The target is the ribosomal silencing factor RsfS from Chloroflexota.

Target sequence: MARGFANFLENKKGEDIVLLDIKGIASFTDYFVIVNGTSSRMLQSLANALVREVKSEYHLNSLPEGQPDLGWVLLDYGDVVVHLFSPEQRDFYRLEELWSEGKVILHLM

Starting minibinder sequence: QDELEKKIERLKKLIERAKEYLEKLKESLKNSENGSPLRIAIRFVRLFIEDLEEMLEEAEEELKKQ

All structures and binding outcomes here are computed predictions, with no experimental measurement behind them.

## Design 1: R17H + L47I

In the starting binder, the first parent, Arg17 on helix 1 hydrogen-bonds to the backbone of target Glu97, and Leu47 on helix 2 rests against target Phe28. R17H + L47I is predicted to make no real difference to binding, and the parent stays. His17 trades the hydrogen bond for contact with target Leu98, while Ile47 still meets Phe28, suggesting an even exchange.

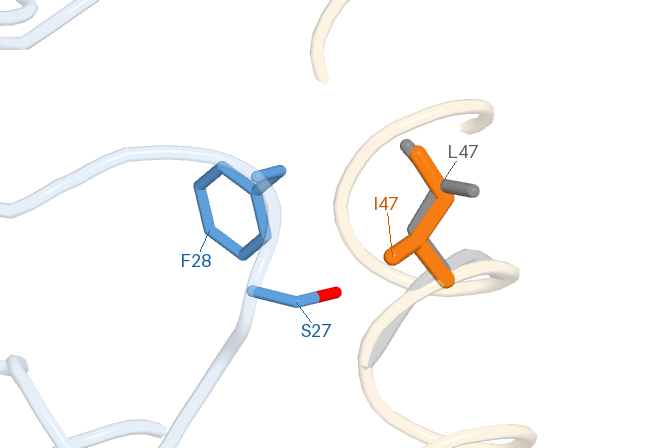
L47I beside target Ser27 and Phe28, with the old side chain in gray, the new one in orange and target residues in blue. Throughout, dashed lines are the polar contacts of just the one model drawn; some don't hold up in repeat predictions, and the text doesn't count them.

## Design 2: S28F + P37T

Binder Ser28, on helix 1, touches target Tyr93, and Pro37, at the start of helix 2, sits against target Gly66, Trp72 and Leu74. S28F + P37T makes for a worse predicted binder and is dropped. The new phenylalanine reaches target Phe92 and Tyr93, but binder Lys24 loses its hold on Phe92. Thr37 keeps Trp72 and Leu74 and hydrogen-bonds to the Gly66 backbone. Either change could be responsible.

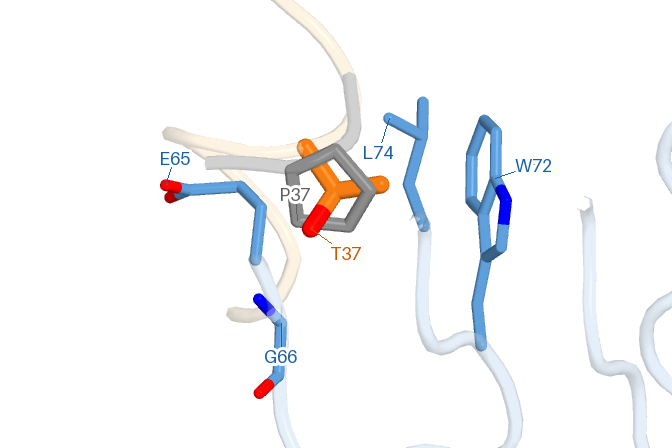
P37T with target Glu65, Gly66, Trp72 and Leu74.

## Design 3: S28E

A longer, charged side chain replaces the binder serine that touches target Tyr93. With S28E introduced, predicted affinity falls, and the parent stays. Glu28 lies against target Phe92 instead, and binder Phe48 loses target Ala26. Placing a carboxylate beside an aromatic ring while giving up Tyr93 may be a poor trade in this parent.

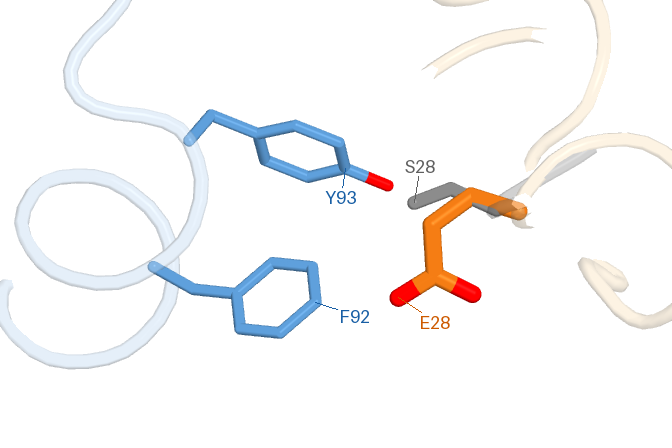
S28E beside target Phe92 and Tyr93.

## Design 4: N34M + F44M

Asn34, in the binder's loop, touches target Gly66 and Leu70 and hydrogen-bonds to the backbones of Gln67 and Trp72. Binder Phe44, on helix 2, contacts target Phe28 and Val81. N34M + F44M leaves modelled affinity as is and is not kept. Met34 exchanges the hydrogen bonds for contact with target Leu70, Trp72 and Gln89. Met44 retains both partners, so a long, flexible hydrophobic side chain may be able to stand in for the ring.

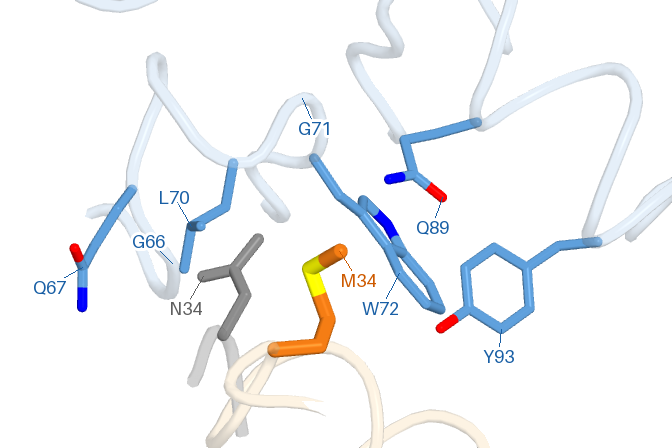
N34M among target Gly66, Gln67, Leu70, Trp72 and Gln89.

## Design 5: Y21I + K24N

On helix 1, binder Tyr21 hydrogen-bonds to the backbone of target Tyr93 and lies against Tyr93, Leu95 and Leu98. Binder Lys24 touches target Phe92 and bonds to its backbone. Y21I + K24N brings a large predicted impairment and is discarded. The complex cannot be modelled reliably, so the new contacts are unknown. Shortening both side chains plausibly removes much of the grip of helix 1.

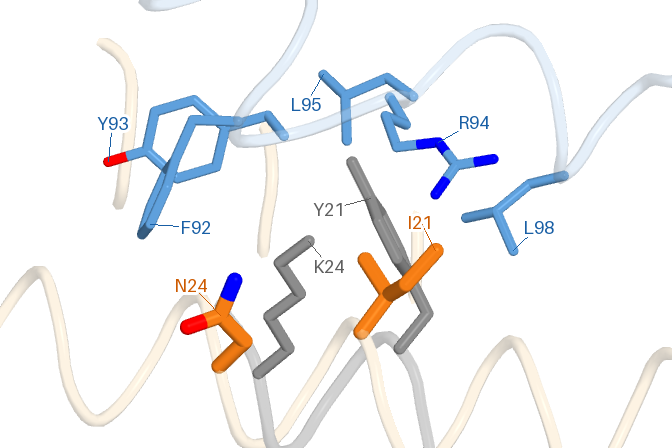
Y21I + K24N with target Phe92, Tyr93, Leu95 and Leu98.

## Design 6: R17L + Y21W

Binder Arg17 and Tyr21 bond to the target backbone at Glu97 and Tyr93, respectively. R17L + Y21W is predicted to impair binding severely, and the parent stays. Leu17 meets target Leu98, and Trp21 spreads over Tyr93, Arg94, Leu95 and Leu98, but both hydrogen bonds disappear. The bulkier ring may fail to replace the tyrosine hydroxyl, although this design alone cannot separate the changes.

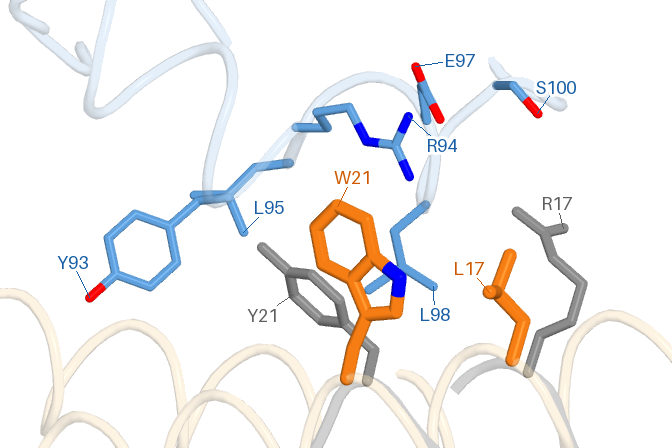
R17L + Y21W with target Tyr93, Arg94, Leu95, Glu97 and Leu98.

## Design 7: L25F

Binder Leu25, on helix 1, contacts target Tyr93. L25F makes for a better predicted binder and becomes the parent. Phe25 reaches target Leu95 as well as Tyr93, while binder Tyr21 gives up Leu95 and moves its hydrogen bond to the backbone of target Arg94. The aromatic ring likely covers this hydrophobic patch more fully than leucine does.

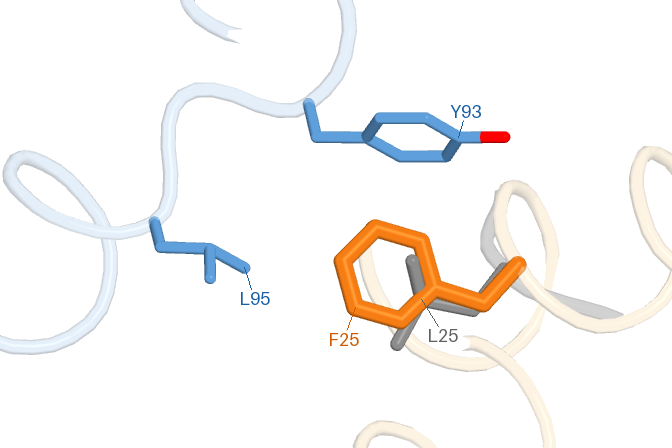
L25F beside target Tyr93 and Leu95.

## Design 8: R17L + L47I

In the parent, Arg17 hydrogen-bonds to target Ser100 and the Glu97 backbone, and Leu47 touches target Phe28. With R17L + L47I introduced, computed affinity rises, and both changes carry forward. Leu17 rests on target Leu98, Ile47 keeps Phe28, and binder Met55 gains target Ile25. Better hydrophobic packing is a plausible cause, though neither change is isolated. The result also points to Y21W as the likelier liability in design 6.

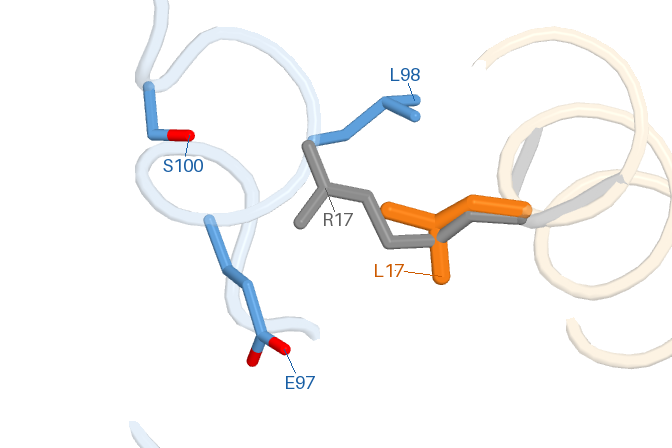
R17L with target Glu97, Leu98 and Ser100.

## Design 9: S28A + N34S

Binder Ser28 touches target Tyr93, while Asn34 bonds to the backbones of target Gln67 and Trp72. S28A + N34S leaves predicted affinity about where it is, and the parent stays. Ala28 keeps Tyr93, but Ser34 makes no consistent contact with the target. As in design 4, the asparagine's hydrogen bonds appear dispensable.

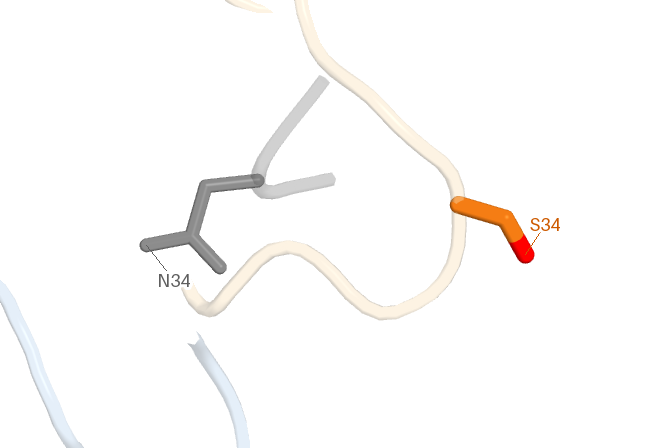
N34S, with the old binder laid onto the new pose and no target residue near enough to draw.

## Design 10: F44I

Binder Phe44 now sits among target Phe28, Phe32, Val81 and Trp99. F44I brings a large loss in predicted binding and is rejected. Ile44 keeps Phe28 and Trp99 but no longer reaches Phe32 or Val81. The shorter, β-branched side chain likely leaves this hydrophobic pocket underfilled.

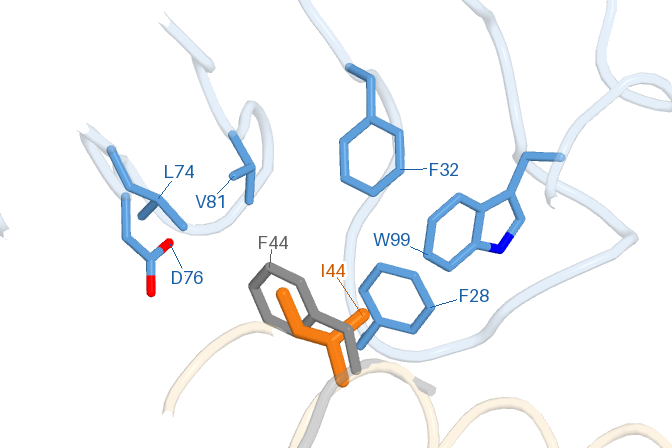
F44I among target Phe28, Phe32, Val81 and Trp99.

## Design 11: R10H + F44L

Binder Arg10, on helix 1, only grazes target Glu101 in this parent, and Phe44 occupies the pocket just described. R10H + F44L is expected to impair binding and is dropped. His10 touches and hydrogen-bonds to Glu101, while Leu44 holds target Phe28 and Phe32 but loses Val81 and Trp99. Incomplete filling is the likelier cause, since isoleucine also misses Val81 and the tolerated methionine reaches it, but R10H may contribute.

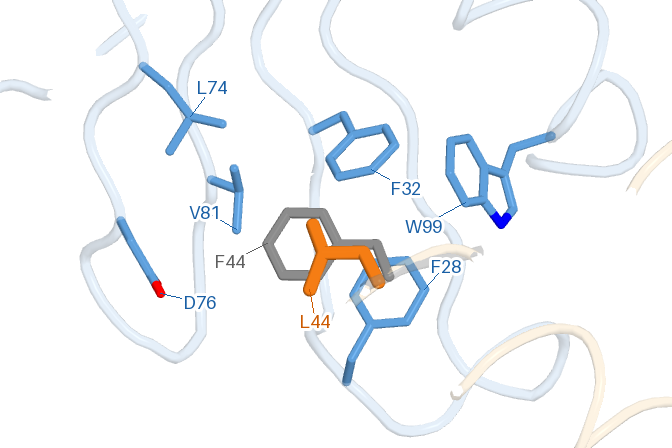
F44L among target Phe28, Phe32, Val81 and Trp99.

## Design 12: E33V + L38R

Glu33, in the binder's loop, brushes target Gln67 and Leu70, while Leu38 on helix 2 lies against target Trp72 and Tyr93. E33V + L38R makes for a far worse predicted binder, and the parent stays. Val33 finds no stable partner. Arg38 keeps both aromatic contacts and hydrogen-bonds to target Gln89 and Tyr93, so its contacts do not explain the drop. The cost of partly burying a charge is one possibility.

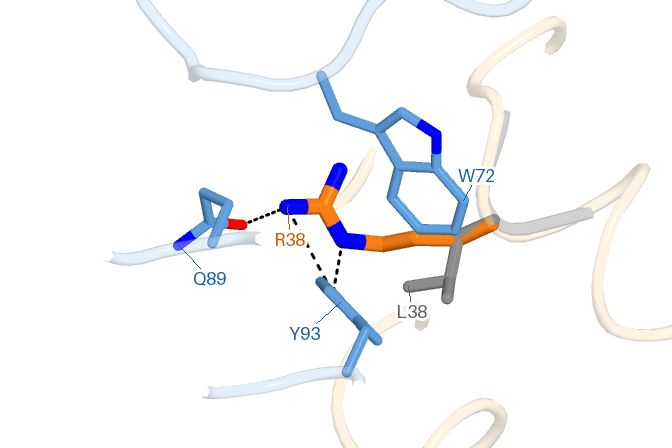
L38R with target Trp72, Gln89 and Tyr93.

## Design 13: S36F + I40F

Ser36, in the binder's loop, hydrogen-bonds to target Glu65 and the Gly66 backbone. Ile40, on helix 2, touches target Glu65 and Leu74. With S36F + I40F introduced, expected affinity falls sharply, and neither change is kept. Both rings lie against Glu65, Phe40 retains Leu74, and binder Pro37 loses it. Large nonpolar rings may crowd this site and shield the carboxylate from water without offering it a hydrogen bond.

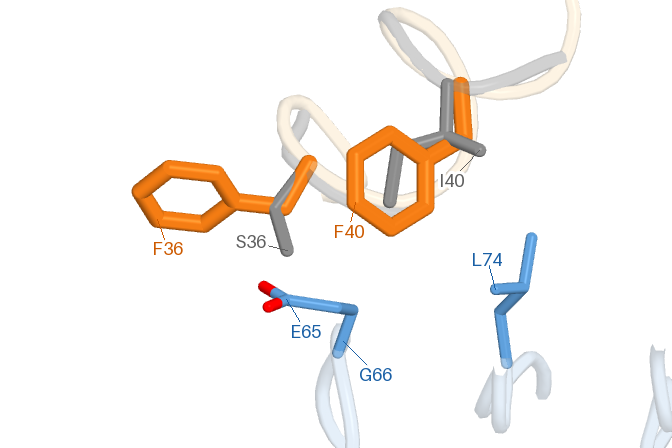
S36F + I40F with target Glu65, Gly66 and Leu74.

## Design 14: S36E

Binder Ser36, bonded to target Glu65 and Gly66, changes alone here. S36E leaves modelled affinity as is, and the parent stays. Glu36 makes only glancing contact with those residues, which suggests that losing the serine's hydrogen bonds is not enough to explain design 13.

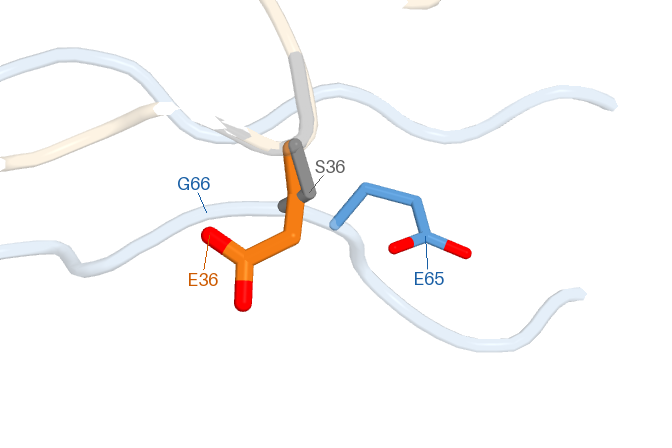
S36E beside target Glu65 and Gly66.

## Design 15: S36E + F48Y

The same loop change accompanies one at binder Phe48, which contacts target Ile25, Ala26, Leu98 and Trp99 from helix 2. S36E + F48Y is predicted to be a wash and is not carried forward. Tyr48 keeps the same partners, and Glu36 sits near the like charge of target Glu65 without evident penalty. Since S36E alone is neutral, the added hydroxyl appears tolerated.

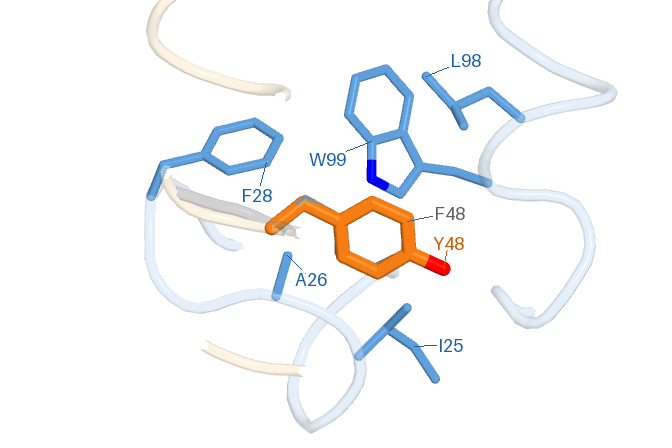
F48Y among target Ile25, Ala26, Leu98 and Trp99.

## Design 16: S28E + I40T

Binder Ser28 touches target Tyr93, and Ile40 lies against target Glu65 and Leu74. S28E + I40T is predicted to improve binding and becomes the parent. Thr40 hydrogen-bonds to Glu65 while keeping Leu74, and Glu28 contacts both target Phe92 and Tyr93. Binder Ser36 loses its hydrogen bonds, but Gly35 gains a backbone bond to target Gly66, and Arg43 forms a salt bridge with target Asp76.

Threonine, with a hydroxyl and a methyl group, plausibly suits this partly polar site. S28E alone is unfavorable in design 3, but there it lacks the Tyr93 contact and has a different parent, so I40T cannot take sole credit.

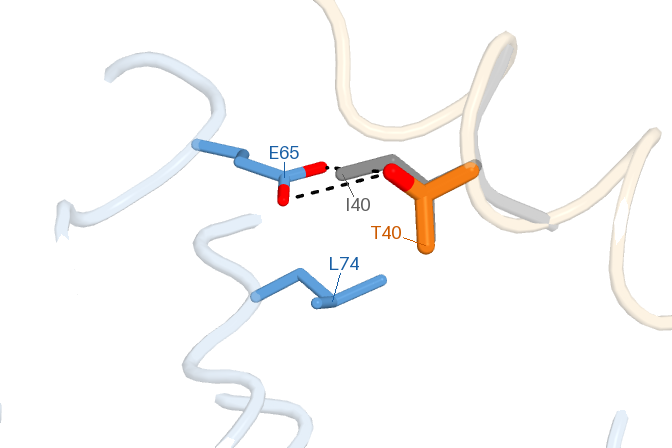
I40T beside target Glu65 and Leu74.

## Design 17: P37I + L38K

Binder Pro37 nestles against target Glu65, Gly66, Trp72 and Leu74, and Leu38 against target Trp72 and Tyr93. P37I + L38K makes for a far worse predicted binder and is discarded. Ile37 adds target Val73, but Lys38 leaves Trp72 and scarcely reaches Tyr93. Binder Ala41 also loses Trp72, and the Gly35 backbone bond disappears, suggesting that the start of helix 2 seats poorly.

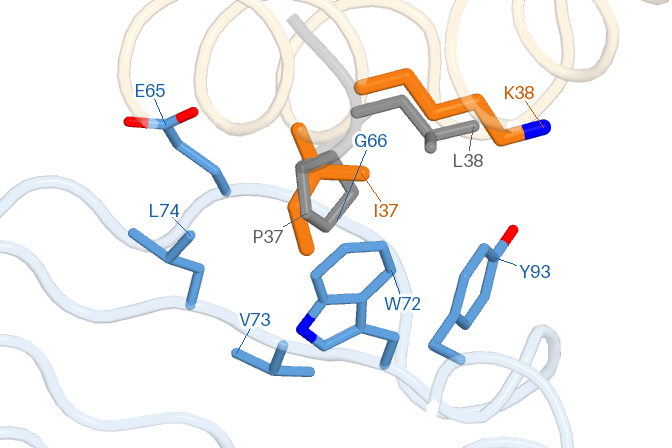
P37I + L38K with target Glu65, Gly66, Trp72, Val73, Leu74 and Tyr93.

## Design 18: P37I

Binder Pro37, against target Glu65, Gly66, Trp72 and Leu74, now changes alone. With P37I introduced, predicted affinity falls, and the parent stays. Ile37 again adds target Val73, yet the binder loses the Gly35 backbone bond, the Arg43 salt bridge and the contact of Leu38 with target Trp72. Proline's rigid ring may set the local geometry that supports these interactions. The steeper fall in design 17 implies that L38K carries a further cost.

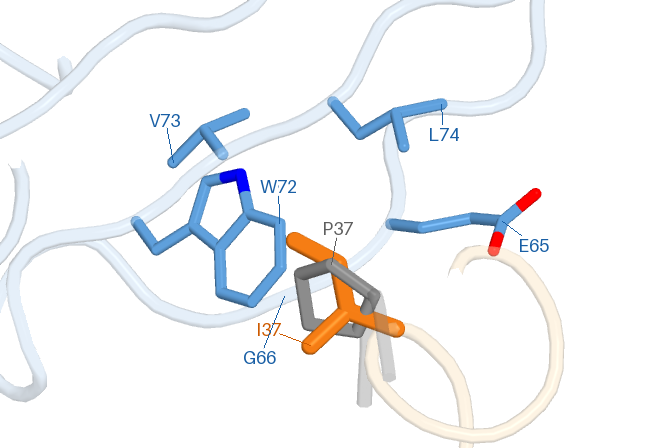
P37I with target Glu65, Gly66, Trp72, Val73 and Leu74.

## Final design and target preferences

Design 16 is the best overall. It carries R17L + L25F + S28E + I40T + L47I and is predicted to bind far better than the starting binder, with a confidently modelled interface.

Final sequence: QDELEKKIERLKKLIELAKEYLEKFKEELKNSENGSPLRTAIRFVRIFIEDLEEMLEEAEEELKKQ

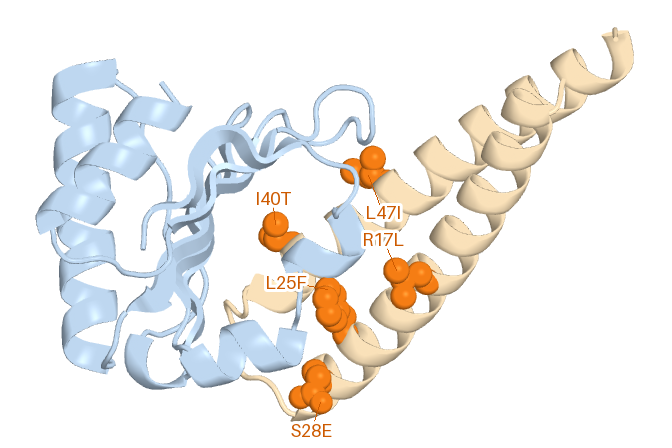
The final complex, with the target in pale blue, the binder in pale orange and side chains that differ from the start as orange spheres.

The predictions favor a hydrophobic core contributed by both binder helices. On helix 2, position 44 needs a side chain that reaches target Val81, as phenylalanine and methionine do. Position 48 accepts phenylalanine or tyrosine against target Ile25, Leu98 and Trp99, and Pro37 and Leu38 suit the surface around target Trp72. On helix 1, the favored set is Leu17, Tyr21, Lys24 and Phe25 along the target stretch from Phe92 to Leu98, with L25F the only gain isolated as a single change.

At the edge, the predictions favor polar partners for the target's acids, with binder Thr40 at Glu65 and Arg43 at Asp76, while loop positions 34 and 36 can give up their hydrogen bonds. They disfavor shorter, branched side chains at binder position 44 and replacement of Pro37. On the evidence of paired changes, they also disfavor positive charge at 38, bulky rings at 36 and 40 together, and replacement of Tyr21.